The target is a DUF2513 domain-containing protein, with this sequence: MKLNPDCLRDVLLVVETNASTSQWVEAKTLLADPRMSSYSYDEIAYHVRQANWAGLLAEVKWFMGAGFLIKDLTPSGHQFLADIREDTNWNKVKSVLKKVGSFSISAITQAAAGVVQADIQKHLGL

The binder is an antibody Fv, which starts as: VH: QVQLVQSGAEVKKPGSSVKVSCKASGGTFSFYVISWVRQAPGQGLEYLGWINEDLGVTKYNEKFKGRVTITADKSTSTAYMELSSLRSEDTAVYYCARFTVPTENPDDEEFYWGQGTMVTVSS VL: DVVMTQSPLSLPVTLGQPASISCRSSQSVLDRDGDTELYWFQQRPGQSPRRLIYKVSNLFSGVPDRFSGSGSGTDFTLKISRVEAEDVGVYYCMQGLYEPYTFGQGTKLEIK

Folding the sequences together gives this model.
Amino acid sequence: MKLNPDCLRDVLLVVETNASTSQWVEAKTLLADPRMSSYSYDEIAYHVRQANWAGLLAEVKWFMGAGFLIKDLTPSGHQFLADIREDTNWNKVKSVLKKVGSFSISAITQAAAGVVQADIQKHLGL
Amino acid sequence: QVQLVQSGAEVKKPGSSVKVSCKASGGTFSFYVISWVRQAPGQGLEYLGWINEDLGVTKYNEKFKGRVTITADKSTSTAYMELSSLRSEDTAVYYCARFTVPTENPDDEEFYWGQGTMVTVSS
Amino acid sequence: DVVMTQSPLSLPVTLGQPASISCRSSQSVLDRDGDTELYWFQQRPGQSPRRLIYKVSNLFSGVPDRFSGSGSGTDFTLKISRVEAEDVGVYYCMQGLYEPYTFGQGTKLEIK
Repeated sequence: MKLNPDCLRDVLLVVETNASTSQWVEAKTLLADPRMSSYSYDEIAYHVRQANWAGLLAEVKWFMGAGFLIKDLTPSGHQFLADIREDTNWNKVKSVLKKVGSFSISAITQAAAGVVQADIQKHLGL
Repeated sequence: QVQLVQSGAEVKKPGSSVKVSCKASGGTFSFYVISWVRQAPGQGLEYLGWINEDLGVTKYNEKFKGRVTITADKSTSTAYMELSSLRSEDTAVYYCARFTVPTENPDDEEFYWGQGTMVTVSS
Repeated sequence: DVVMTQSPLSLPVTLGQPASISCRSSQSVLDRDGDTELYWFQQRPGQSPRRLIYKVSNLFSGVPDRFSGSGSGTDFTLKISRVEAEDVGVYYCMQGLYEPYTFGQGTKLEIK
């Protein structure tokens, strides 16, 4: 399955909204969130696994019967989400990824950091 | 306190179909996975498939190749297994079970089995 | 399908003595996240199966601590340190990684 950057971002957003020190995020919580309404179970599960392997999620437990639990975002997951939360920055990131022809998580995170750095320099008049 | 209560025993002719129900009661059902397993007389356990209605996922053992249909109705907390084109070899006790691997602490609602439903297929 | 092979298929044991049941899978049941999807169930005479062990070695709540599970790769073992009369029944291993999920043939434990 090809990586869908929008699904990846939406997974992280829903995890941020629902995770706490006392609450893991359940698979049904992701599927029920309106932001996830256009993604199938298979696409959501794929992006959860990819995000976990990339170190964006702290811990993911998988169960028989297609269930999973997500503990929280990692510090890297929070940082990435902060960089791409706003649609204006996200659209810039996606535009860069189209130009370079890469949609890997590594390419997405590098592009996100670059877009944020450019915005900071612009606000400082540099 | 979690209980899975199945429909009663059935006697069927070869070539017909059977539909077994499994009603969940007691406990808390926030994550609903029902599996179906059968046991022929004096034999071992054989997996038929499972449904996770919360996630919209259903899986089947391909051995039964379109003869098994598993559905659920959240409003009644009931799962169903239908086996078509029955053969004498389908004579078995059919179990439903809640096969959810537990969270950090597995104590509550996982891996409970129904009482079984005897299905006898006789010519 | 993953074939689960148990041995022995019949296990007569004297009360108070240990019992050991072997389960072998035809291929690894280690998932992509490092969990081994190997389960044990007990079926007492005339009853539905009941849970014993999940993911190789973890006891379900309410299972006596005389039960233990171990193993890795394709070789797994269920042990009972001191067999009691209530342990009579058939024991099944199950793999929960590859569809369809499959059970071992069962091991019938009997008191001599």

The site spans target helices bearing Lys28, Tyr41, Arg49 and Trp53, a stretch from Ser22 to Glu26, and two strands joined by a loop at Met64 and Gly65. Binder residues are marked HC (heavy chain) or LC (light chain), and unmarked residues are the target's. Numbering is sequential along each chain. All structures and binding effects here, however plausible, are predictions rather than measurements.

## Design 1

HC Phe31 grazes Lys28, and HC Phe111 rests against Met64. Is HC Phe31Arg/Phe111Asn predicted to weaken or strengthen association with the target?

Result: It does neither, so the baseline remains the starting design. HC Arg31 brushes Glu26 and Leu69, while HC Asn111 makes no lasting contact. Neither ring seems essential at this stage, though the two effects could cancel.

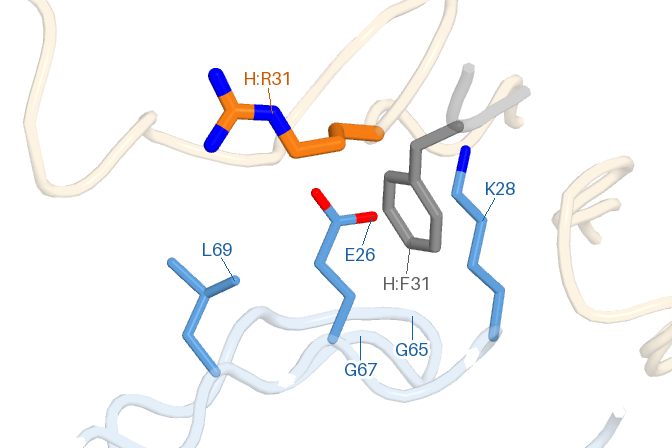
HC Phe31Arg (old side chain gray, new orange) with target Glu26, Lys28, Gly65, Gly67 and Leu69 (blue). Throughout, dashed lines are the polar contacts of just the one model drawn; only those that persist from model to model count as bonds in the text.

## Design 2

HC Asn52 hydrogen-bonds to the Gly65 backbone. Does HC Asn52Phe strengthen predicted binding?

Result: No, predicted binding gets much weaker, and the binder cannot be placed reliably. Phenylalanine's ring cannot make that bond and may be too bulky beside the loop.

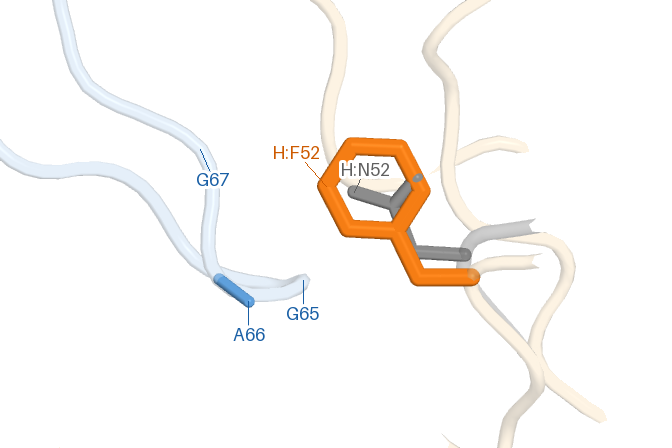
HC Asn52Phe, overlaid on the earlier pose, with Gly65, Ala66 and Gly67.

## Design 3

HC Val101 lightly touches Phe63. LC Asp33 forms a salt bridge with Arg49 and a hydrogen bond with Trp62. Would ordering HC Val101Thr/LC Asp33Leu be expected to give me a better binder?

Result: No, a worse one. HC Thr101 still grazes Phe63, but LC Leu33 lies against Val60 and Lys61. Losing the aspartate's polar bonds is the likely cost, though neither substitution is tested alone.

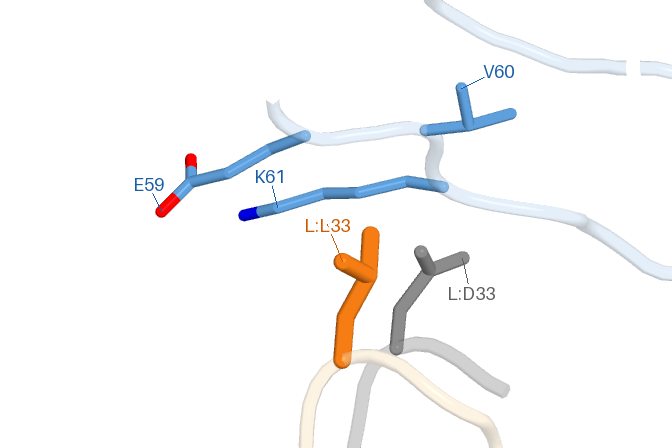
LC Asp33Leu, with the old binder overlaid on the new pose, beside Glu59, Val60 and Lys61.

## Design 4

HC Val57, in CDR-H2, sits against Tyr41 and Ala66. Does HC Val57Leu weaken or strengthen the modelled association?

Result: It strengthens it, and this design becomes the baseline. HC Leu57 keeps only Tyr41, and the pose shifts: HC Tyr32 meets Phe63, and HC Asn52 switches its hydrogen bond from the Gly65 backbone to that of Ala66. The longer side chain may seat the binder more favorably.

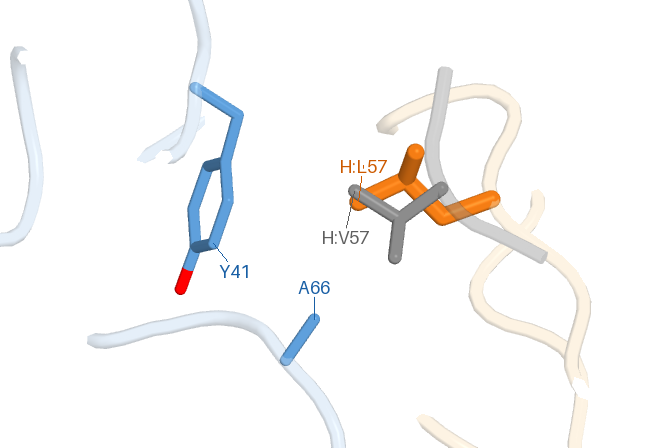
HC Val57Leu with Tyr41 and Ala66.

## Design 5

HC Leu55 nestles among Ala27, Lys28, Tyr41 and Ala66. Does HC Leu55Phe strengthen computed binding?

Result: No, computed binding gets weaker. The ring trades Lys28 for Leu31 and the binder moves, separating HC Tyr32 from Phe63 and breaking the HC Asn52 bond to Ala66. A flat, rigid ring probably fits here less well than leucine.

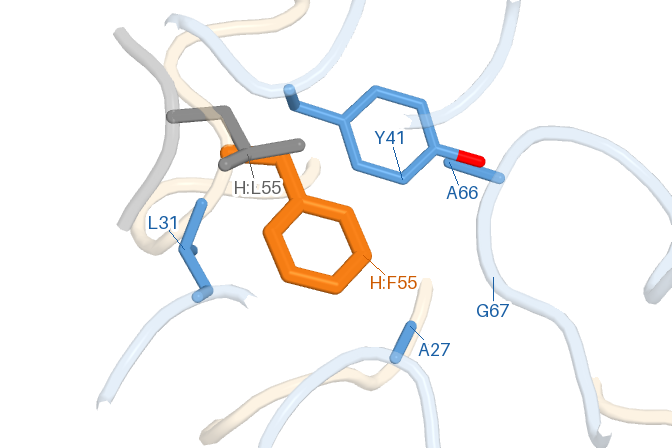
HC Leu55Phe, with the old binder overlaid on the new pose, beside Ala27, Leu31, Tyr41 and Ala66.

## Design 6

LC Tyr101, in CDR-L3, lies against Met64 and hydrogen-bonds to the Gly65 backbone. Should I expect a better binder from LC Tyr101Val?

Result: No, a far worse one is predicted, with no trustworthy pose. Valine is short and lacks a hydroxyl, so it probably forfeits both interactions.

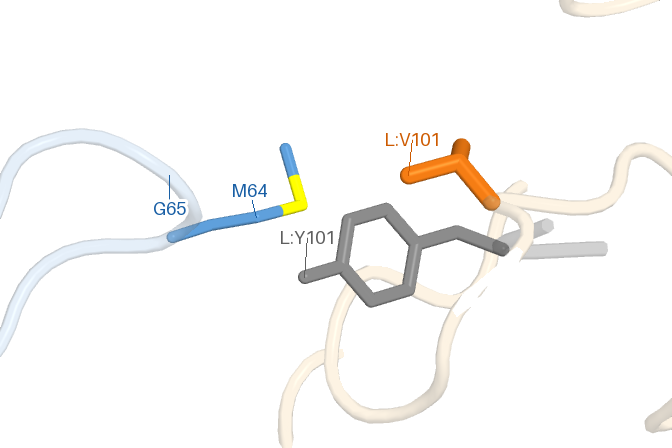
LC Tyr101Val with Met64 and Gly65.

## Design 7

LC Arg32, in CDR-L1, leans on Trp53. Does LC Arg32Trp weaken or strengthen the predicted association?

Result: It does neither, and the baseline stands. The new tryptophan reaches Arg49, Trp53 and Trp62, yet touching more of the target brings no clear gain. The contacts do not explain why.

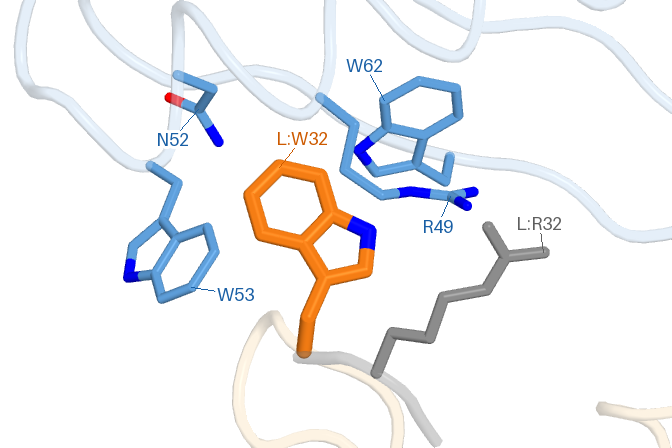
LC Arg32Trp with Arg49, Asn52, Trp53 and Trp62.

## Design 8

HC Tyr32, in CDR-H1, contacts Phe63. Does HC Tyr32Pro strengthen modelled binding?

Result: Yes, modelled binding strengthens, and the substitution joins the baseline. The proline has no stable target contact, but the pose shifts and neighboring HC Phe31 settles against Glu26, Ala27 and Phe63. Proline restricts the backbone, so it may help by shaping the loop.

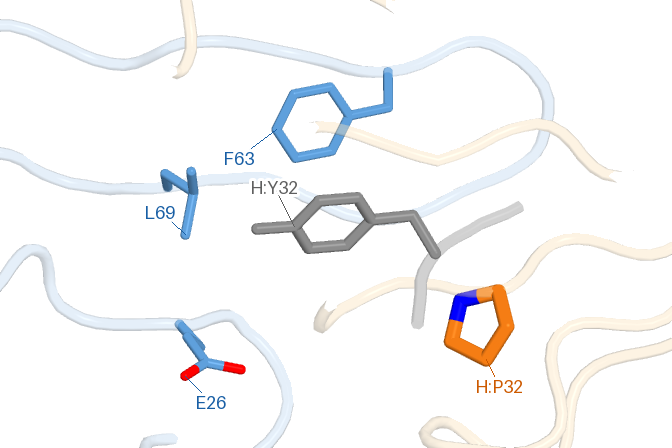
HC Tyr32Pro with Glu26, Phe63 and Leu69.

## Design 9

HC Leu55 now touches Ala27, Lys28, Leu31, Tyr41 and Ala66. Would ordering HC Leu55Phe on this baseline give me a better predicted binder?

Result: No, a worse one. The ring keeps all those partners and adds Gly67, while HC Phe31 loses Ala27. A setback on two different baselines suggests that shape matters more here than added bulk.

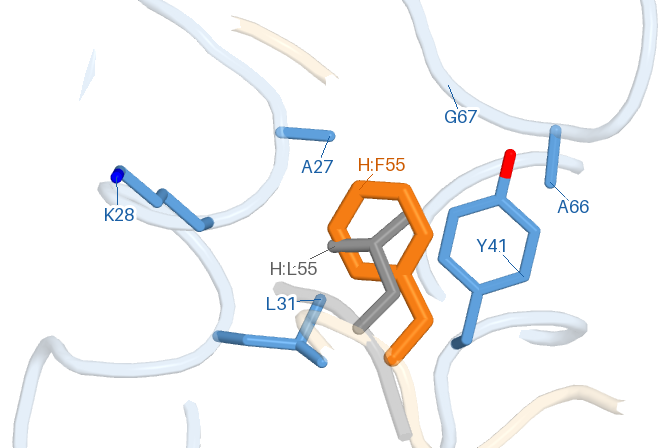
HC Leu55Phe with Ala27, Lys28, Leu31, Tyr41, Ala66 and Gly67.

## Design 10

HC Phe31 is surrounded by Glu26, Ala27, Phe63, Gly67, Phe68 and Leu69. Does HC Phe31Tyr weaken or strengthen the computed association?

Result: It weakens it. The tyrosine finds no lasting contact, and HC Asp54 ends up near the similarly charged Glu26. The niche this ring now occupies may have no room for a hydroxyl, whereas in Design 1 the position hardly met the target.

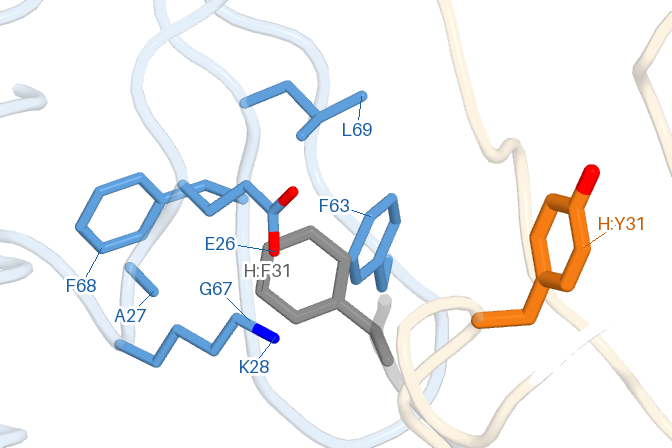
HC Phe31Tyr with Glu26, Ala27, Phe63, Gly67, Phe68 and Leu69.

## Design 11

HC Phe99, in CDR-H3, presses on Phe63 and Met64. LC Arg32 touches Trp53 and Arg49, putting two positive charges together. Does HC Phe99Tyr/LC Arg32Glu strengthen predicted binding?

Result: Yes, and both substitutions enter the baseline. HC Tyr99 keeps the same partners, and LC Glu32 retains only Trp53. HC Thr103 gains a hydrogen bond to Gln23, and HC Asn52 returns to Gly65. Relief of charge repulsion is plausible, but removing the charge in Design 7 gave no gain on an earlier baseline, and neither substitution can be credited alone.

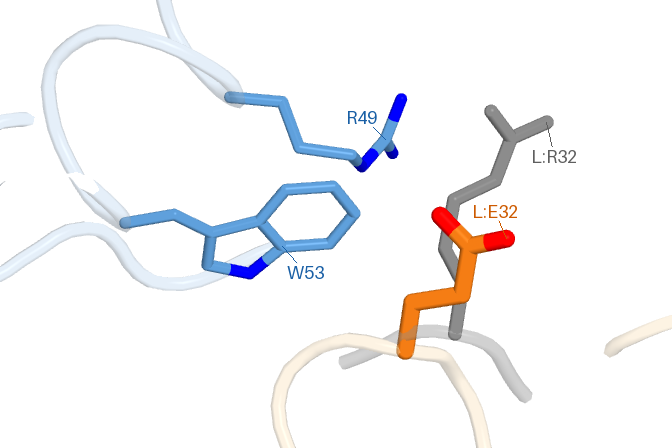
LC Arg32Glu with Arg49 and Trp53.

## Design 12

HC Leu55 still sits among Ala27, Lys28, Leu31, Tyr41 and Ala66. Is HC Leu55Pro expected to give me a better binder than I have now?

Result: No, a far worse one. Proline reaches only Leu31 and Tyr41, and adjacent HC Asp54 loses its salt bridge with Lys28. Proline likely underfills the space and distorts CDR-H2.

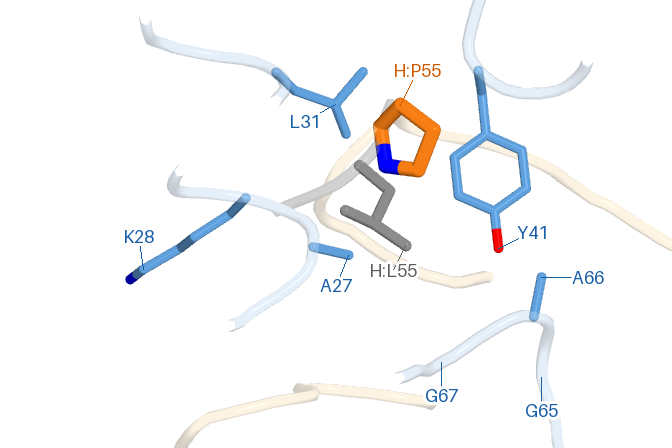
HC Leu55Pro with Ala27, Lys28, Leu31, Tyr41 and Ala66.

## Design 13

HC Phe111 and LC Tyr39 both flank Met64. Does HC Phe111Glu/LC Tyr39Leu weaken or strengthen the modelled association?

Result: It weakens it. HC Glu111 has no persistent contact, and LC Leu39 only skims Met64. Removing both rings probably leaves this hydrophobic side chain less buried, though each substitution's share is unknown.

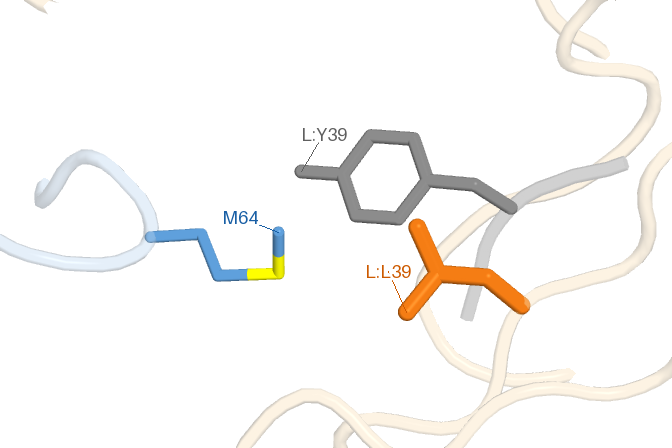
LC Tyr39Leu with Met64.

## Design 14

LC Tyr39 borders Met64, and LC Lys55, in CDR-L2, hydrogen-bonds to the Trp62 backbone. Does LC Tyr39Asn/Lys55Ile strengthen computed binding?

Result: No, computed binding gets weaker. Neither new side chain stays in touch with the target, and LC Asp33 stops packing against Trp62. The cost could lie in the lost packing, the lost hydrogen bond or both.

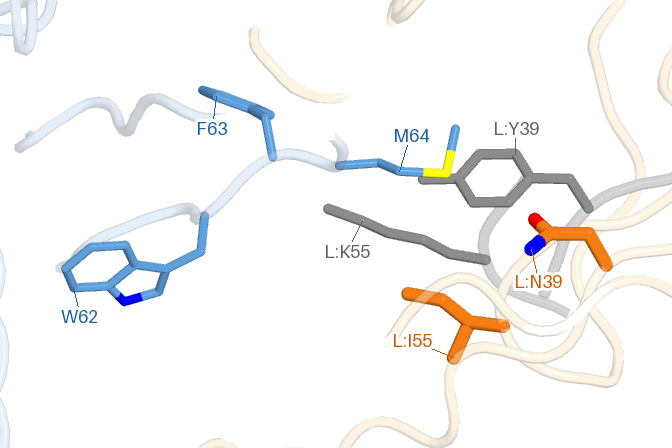
LC Tyr39Asn/Lys55Ile with Trp62, Phe63 and Met64.

## Design 15

HC Asp54 lies against Lys28 and forms a salt bridge with it. Would ordering HC Asp54Leu give me a better predicted binder?

Result: No, a much worse one. Leucine still touches Lys28 but cannot pair with its charge, and new HC Phe31 contacts with Glu26 and Phe68 do not compensate. The salt bridge appears to be what matters here.

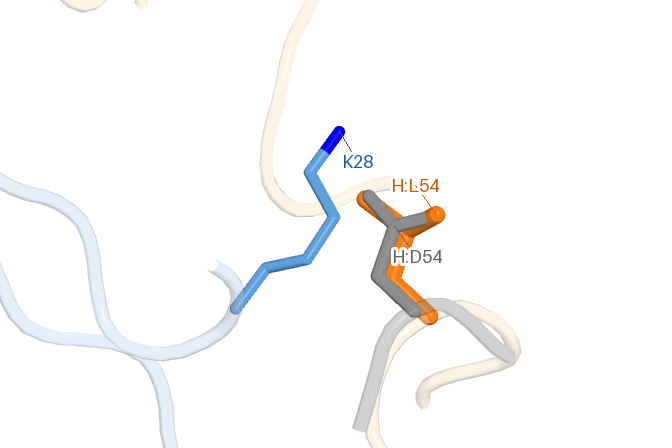
HC Asp54Leu with Lys28.

## Design 16

In CDR-H3, HC Pro102 grazes Leu69 and HC Phe111 rests on Met64. Does HC Pro102Trp/Phe111Met weaken or strengthen the predicted association?

Result: It weakens it. HC Trp102 merely brushes Leu69, and HC Met111 scarcely reaches Met64. Looser packing or an altered loop could be responsible. The lost ring cannot simply be blamed, since Design 1 gave it up without a net penalty.

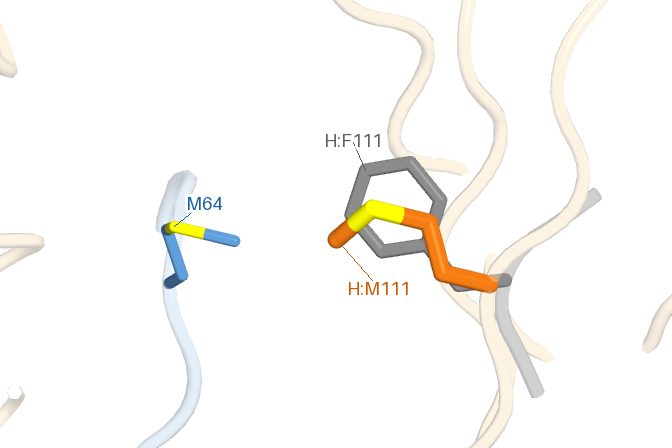
HC Phe111Met with Met64.

## Design 17

HC Glu104, in CDR-H3, makes only glancing contact with Ser22 and Gln23. Does HC Glu104Asp strengthen modelled binding?

Result: No, modelled binding stays about the same, and the baseline is kept. Aspartate preserves the charge and the faint contacts, so side-chain length seems to matter little here.

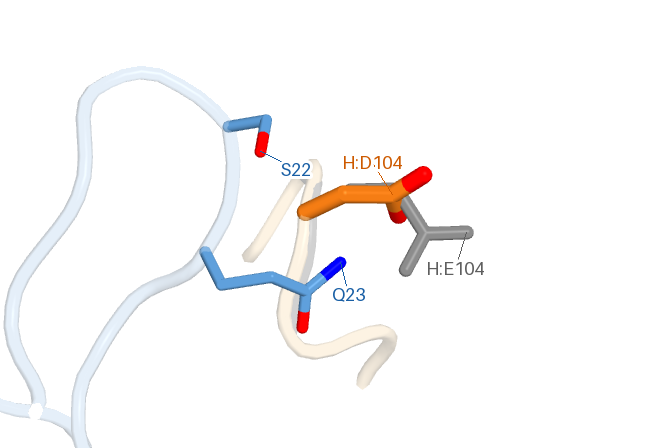
HC Glu104Asp with Ser22 and Gln23.

## The best design and what the target wants

Design 11 is the best overall and is predicted to bind far better than the start. It carries HC Tyr32Pro/Val57Leu/Phe99Tyr and LC Arg32Glu: VH: QVQLVQSGAEVKKPGSSVKVSCKASGGTFSFPVISWVRQAPGQGLEYLGWINEDLGLTKYNEKFKGRVTITADKSTSTAYMELSSLRSEDTAVYYCARYTVPTENPDDEEFYWGQGTMVTVSS VL: DVVMTQSPLSLPVTLGQPASISCRSSQSVLDEDGDTELYWFQQRPGQSPRRLIYKVSNLFSGVPDRFSGSGSGTDFTLKISRVEAEDVGVYYCMQGLYEPYTFGQGTKLEIK

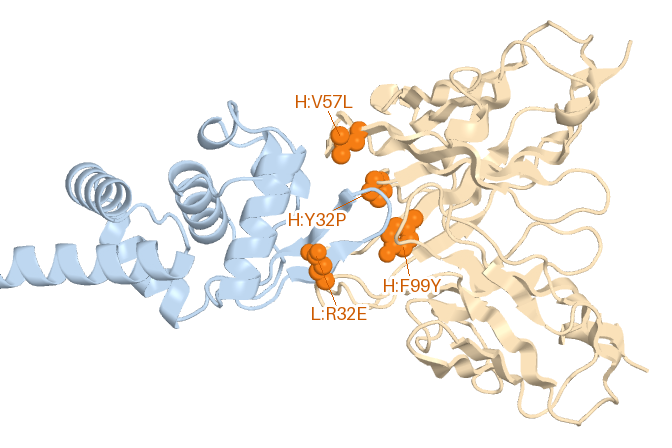
The final complex, with the target pale blue, the binder pale orange and the side chains that differ from the start as orange spheres.

The predictions favor aromatic side chains around the target's Met64, supplied by HC Tyr99, HC Phe111, LC Tyr39 and especially LC Tyr101. They also favor hydrogen-bond donors facing the nearby backbone: HC Asn52 and LC Tyr101 at Gly65, and possibly LC Lys55 at Trp62.

On the helices, they favor leucine at HC 55 and HC 57 against Tyr41, and an acid at HC 54 opposite Lys28. Acids at LC 32 and LC 33, near Trp53 and Arg49, also look suitable, though that evidence comes from paired substitutions. In CDR-H1, proline at HC 32 does well beside phenylalanine at HC 31.

The predictions argue against phenylalanine at HC 52, phenylalanine or proline at HC 55, tyrosine at HC 31, swapping salt-bridging aspartates for leucine, and thinning the rings around Met64. Throughout, fit and matched chemistry appear to count for more than extra contacts.